Student: One valine sits midway along a greasy helical stretch of our target, a GRAM domain-containing protein from an Acidobacteriota bacterium. The target sequence is: MLFLILKTVMQAVGDSMGSMIAVEFPEGEVLMQEPKTTFMGQKSNELAQASEDGGLVLTRDGLHFVPSSSGMSLTIPVDRISNLSTPRRFLGKSKTFELLQVDFKSEDGIDDSAAFTVSNPKSWLQAIQSVMG

The starting minibinder is: NLPFSEIFDFIRDLFNILPLLAAFNALVEEVVRRRRKRKKGGKGKEEEEEEELTEEVKALFRPIRYKQRRLKRFIRRFLA

Structure prediction before any mutation:
């Protein structure tokens, strides 16, 4: 009995980020999504220096991070993206795999950066570049 | 030996997450259903009601993900 409940719960919770993305973004807007991503922080935001789990969504308007918990969402409009890279290190945090790093201008024109774990960083990089035009 | 408090918390989270998931899924379905209906004959008032439902979905999402995190931690520590 507990095993069946646990299996059902873990499956339903695994689907919940996809459901949240479907609520946040209208049908057809999502060009690429990563329901299981880790946000590695944002260079300019002291409150966003700790890693946080969530989902990453690409639309024609930009790149959107949807937090799993009470963390802060992040939206990077495509017209403010200045560079893309796939480093193994961000904000003093290192991984054995490549991350997706996005460099961008804030609304105030200040240089900023954010990074995310994704299953295929090069595919994400190519998808974002195609939207950038 | 596992401490009783950790076992109790795991079982509590496992059973308490179920009604949250049911409410979350029902609200998600309602938002999607209303959005499709609105496209055929959308109105501003219906858009406001959809936005209120969306905020309810977000409010349920947080405790679901919090309980998931606790369940994963227990599984990783004691079952994996």

How does the binder meet that valine?

Tutor: Both binder helices touch it: target V13 contacts L21 on the first and I64, R65 and Q68 on the second. All structures here are predicted, and each effect reflects a computed assessment of the interface, not a measurement. Each design is compared with the parent, the best so far.

Student: What does R35W do, on the first helix?

Tutor: The modelled interface deteriorates sharply. The arginine hydrogen-bonds to the backbone of target A22 and V23 and rests against P26. Tryptophan probably cannot reproduce those bonds, but the design has no reliable placement to inspect.

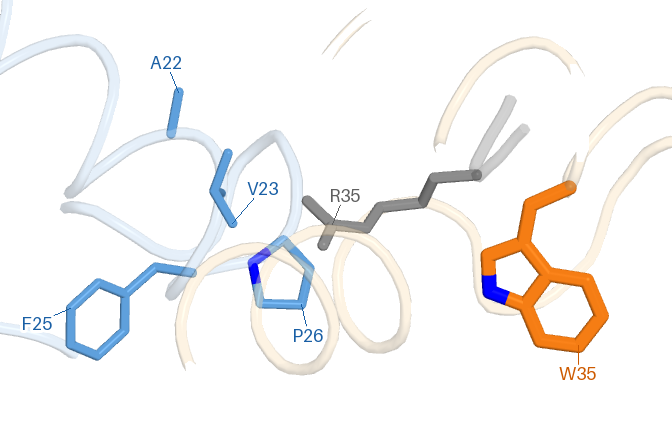
R35W is overlaid on the parent's pose, with the old side chain gray, the new orange, and target A22, V23, F25 and P26 blue. Here and below, any dashes link polar atoms that lie close in one sampled model; the text follows the consensus of the predictions, so the two can differ.

Student: And I17L, earlier in that helix?

Tutor: It outperforms the parent in silico and is carried forward. Isoleucine touches target V9, while leucine reaches V13 too. Moving the branch outward seems to cover this nonpolar patch better.

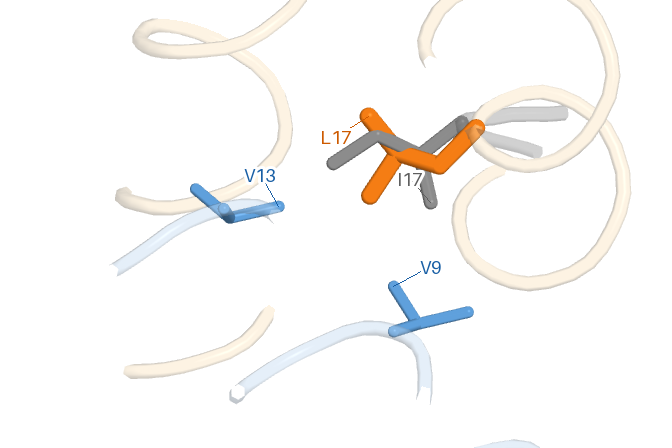
I17L is shown with target V9 and V13.

Student: What about T54M/V57Y, on the second helix?

Tutor: The pair is predicted to impair binding severely. Both original residues touch target V23, and the valine also meets M20. The larger replacements may crowd that surface, though no dependable pose emerges and neither can be blamed alone.

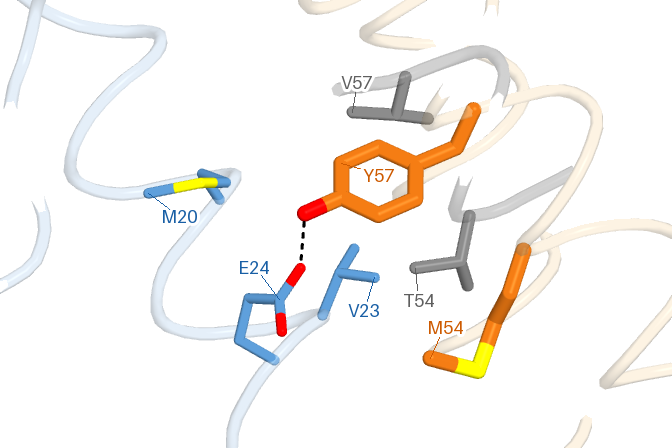
T54M/V57Y appears beside target M20, V23 and E24.

Student: How does T54I/R65F fare?

Tutor: It underperforms badly in silico. Isoleucine keeps the contact with target V23. Phenylalanine still touches target S68 but loses arginine's hydrogen bonds to S16, S68 and the V13 backbone, a plausible cost. Binder R36 also loses its salt bridge to target E27.

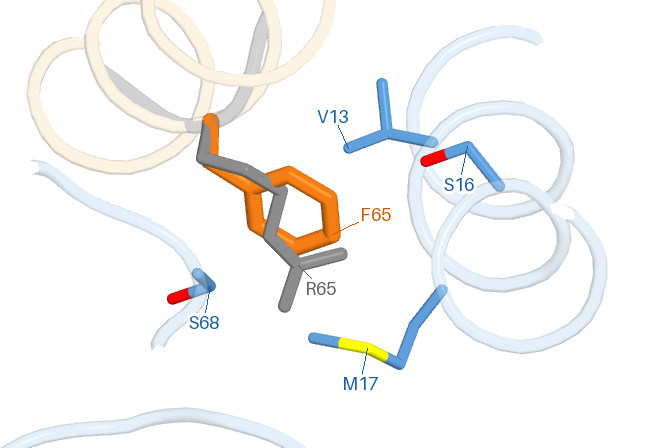
R65F is drawn with target V13, S16, M17 and S68.

Student: What follows from K72I, further along?

Tutor: A large deterioration of the modelled interface. Lysine touches target M10 near the like-charged K36; isoleucine removes that charge and meets V9, M10 and V13. However, binder F10 and L14 both lose target L6, so the local gain may come with an unfavorable shift.

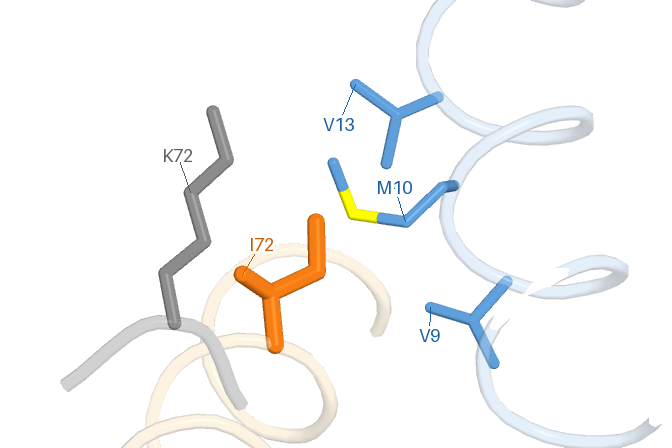
K72I is shown against target V9, M10 and V13.

Student: And F24Y, on the first helix?

Tutor: Predicted binding is essentially unchanged, so the parent stays. Either ring lies against target S16 and S19. Tyrosine adds hydrogen bonds to the S16 and M20 backbone, perhaps only repaying the cost of taking its hydroxyl out of water.

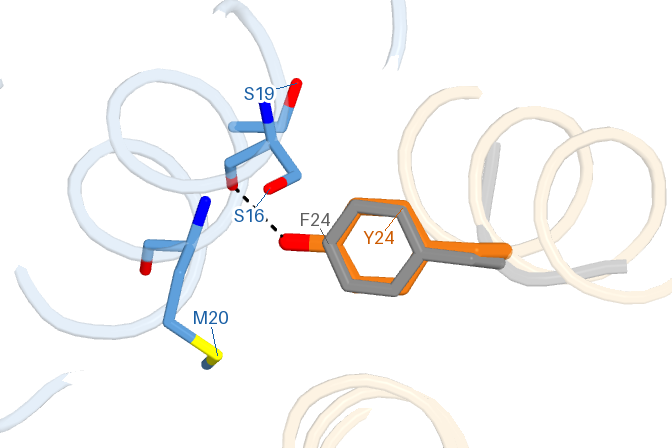
F24Y appears with target S16, S19 and M20.

Student: What does K58R/R62H do on the second?

Tutor: The modelled interface improves, and this becomes the parent. Binder R58 keeps the salt bridge to target E24 but drops lysine's contact with M20. Position 62, previously without a steady partner, now touches target S69 and S70 and hydrogen-bonds to the S68 and S69 backbone. Engaging that loop may explain the gain, though neither mutation is isolated.

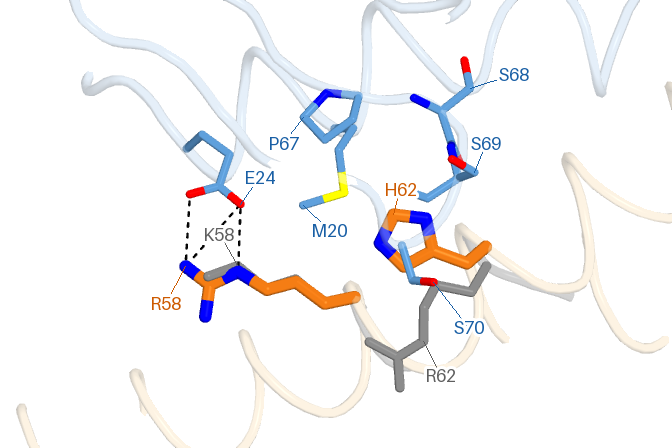
K58R/R62H is drawn with target M20, E24 and P67 through S70.

Student: How about P3S/Q68K?

Tutor: It underperforms in silico. Binder loop position 3 has no lasting target contact either way. At 68, lysine keeps glutamine's contact with target V13 and adds M10. A charge there may be unwelcome, or the loop may need its proline.

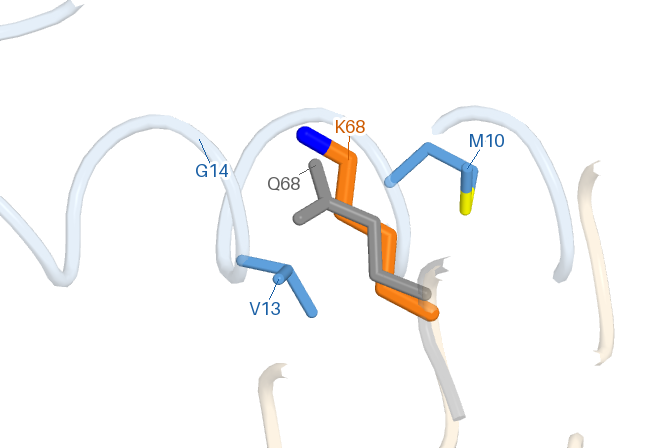
Q68K appears beside target M10, V13 and G14.

Student: And L14F/I64Y, one on each helix?

Tutor: This is predicted to impair binding greatly. Leucine lies against target I5, L6 and V9, and isoleucine against V13. The rings may be too bulky, but the design's placement is too uncertain to tell.

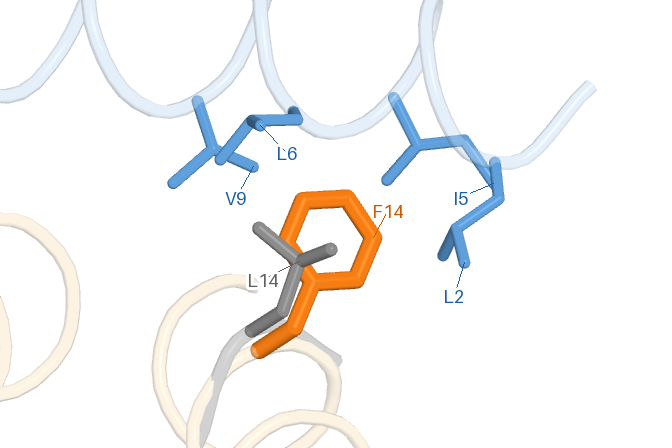
L14F is overlaid on the parent's pose near target L2, I5, L6 and V9.

Student: What about L14F alone?

Tutor: It also underperforms heavily in silico. Phenylalanine keeps target L6 and V9 but loses I5, while binder F15 and L17 lose target I5 and V9 respectively. The ring may push its neighbors away.

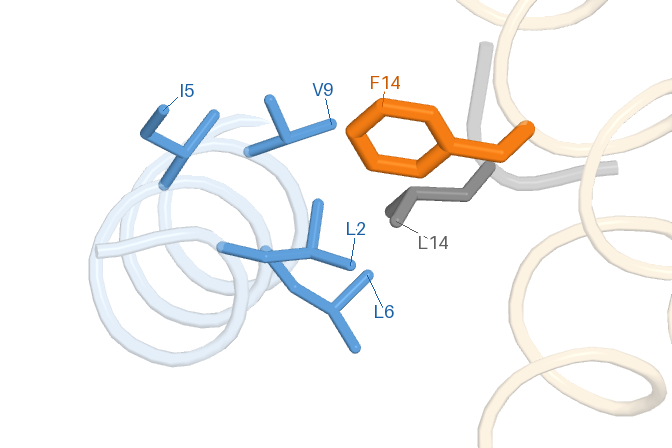
L14F is shown with target L2, I5, L6 and V9.

Student: What happens with L17V/N25L, in the same helix?

Tutor: The modelled interface deteriorates. The shorter valine only grazes target V9 and V13, and leucine at the previously unengaged position 25 merely brushes S19. Binder L14 and F15 lose target I5, suggesting looser packing overall.

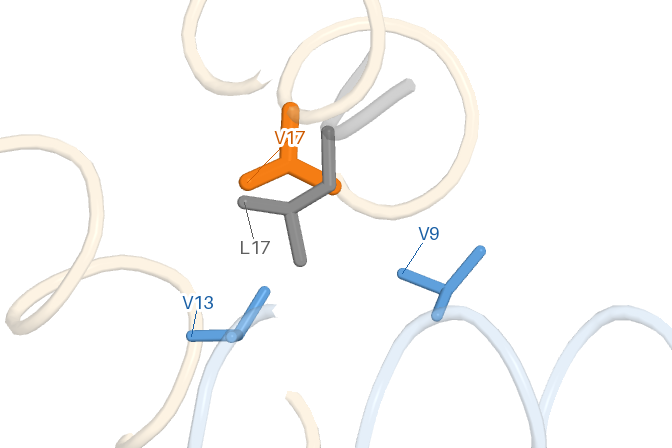
L17V is drawn beside target V9 and V13.

Student: And L21N?

Tutor: It is predicted to impair binding. Leucine covers target V9, A12 and V13, whereas asparagine finds no stable partner, and contacts with target I5 fall away too. A short, polar side chain seems ill suited to this patch.

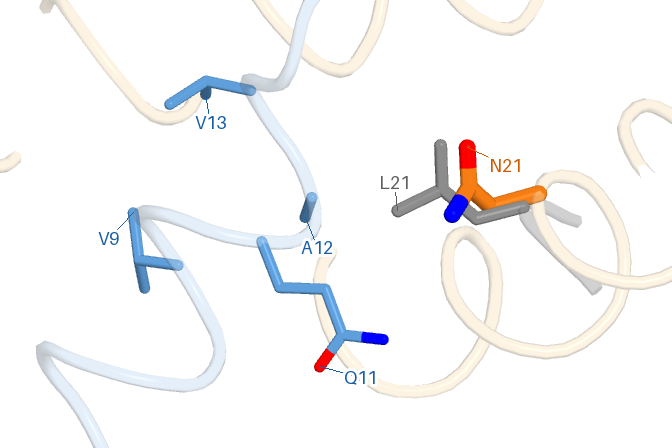
L21N appears with target V9, Q11, A12 and V13.

Student: What does L21F do there?

Tutor: That design underperforms in silico too. The ring keeps target A12 and V13 but loses V9, and binder R65 loses its bond to the target V13 backbone. Shape apparently matters alongside hydrophobicity.

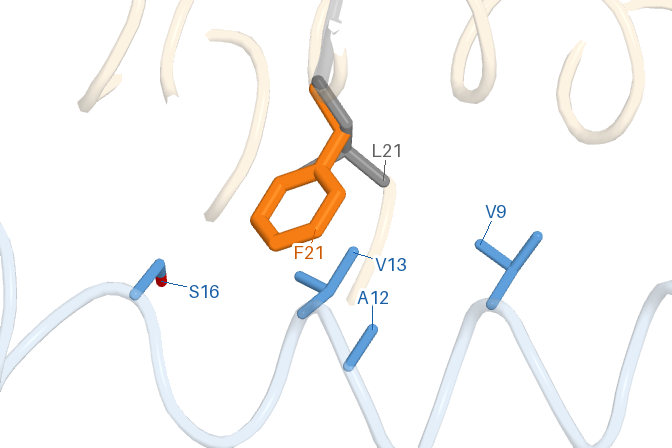
L21F is shown against target V9, A12, V13 and S16.

Student: How does R58Y/Q68L fare, on the second helix?

Tutor: The modelled interface deteriorates markedly. Tyrosine touches target M20 and E24, but trades the E24 salt bridge for a hydrogen bond. Leucine keeps target V13 and adds M10. Losing the charge pair may hurt, although losing glutamine could too.

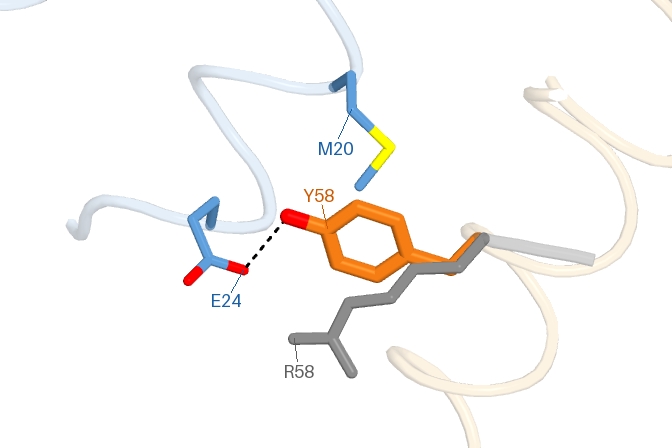
R58Y is drawn with target M20 and E24.

Student: And R35Y/H62T?

Tutor: It underperforms by a wide margin in silico. The parent's arginine bonds to the target backbone at A22 and V23, and its histidine at S68 and S69. Either anchor may be lost, but without a trustworthy pose that remains a guess.

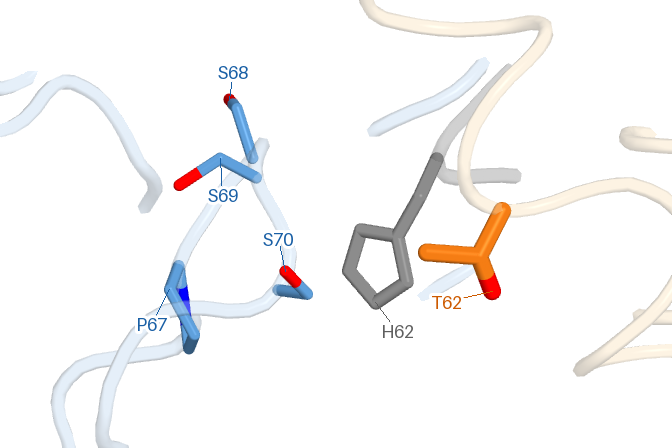
H62T is overlaid on the parent's pose near target P67, S68, S69 and S70.

Student: What about T54K/V57A?

Tutor: The pair is predicted to improve binding and is kept. Both positions still touch target V23, lysine presumably through its hydrocarbon stem. Alanine gives up target M20, which binder F24 and R58 now reach. A smaller residue may let them settle closer, though the credit belongs to the pair.

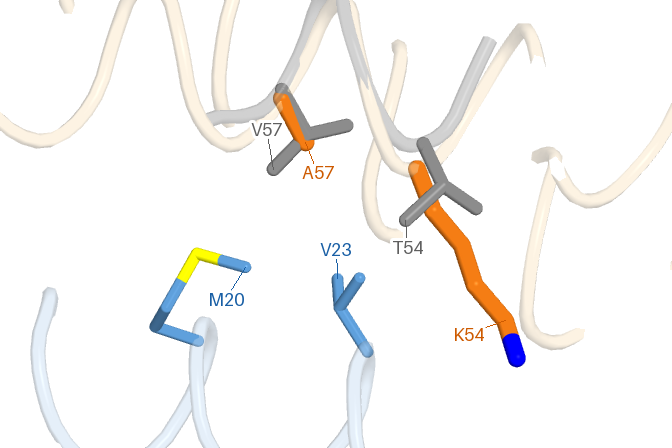
T54K/V57A appears beside target M20 and V23.

Student: Which design comes out best?

Tutor: The one carrying I17L/T54K/V57A/K58R/R62H, which far outperforms the start in silico: NLPFSEIFDFIRDLFNLLPLLAAFNALVEEVVRRRRKRKKGGKGKEEEEEEELKEEARALFHPIRYKQRRLKRFIRRFLA

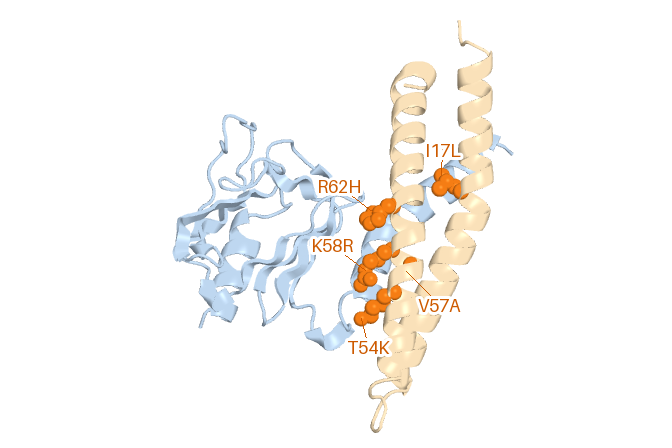
The final complex shows the target pale blue, the binder pale orange and the mutated side chains as orange spheres.

Student: So what does this target want from a binder?

Tutor: The predictions favor leucines at binder positions 14, 17 and 21 along the target's I5, L6, V9 and V13. Aromatic rings at binder 24 and 61 flank target S16 and M20, with tyrosine tolerated at 24. Near target V23, they favor a flexible lysine at 54 paired with a small alanine at 57.

Around that core they favor polar anchors: binder R35 on the target's A22 and V23 backbone, R58 opposite target E24, H62 on the target's serine loop, and R65 at target V13 and S16.

They argue against phenylalanine at binder 14 or 21, asparagine at 21, isoleucine at 72, enlarging 54 and 57 together, and designs that swap anchoring arginines for aromatic rings.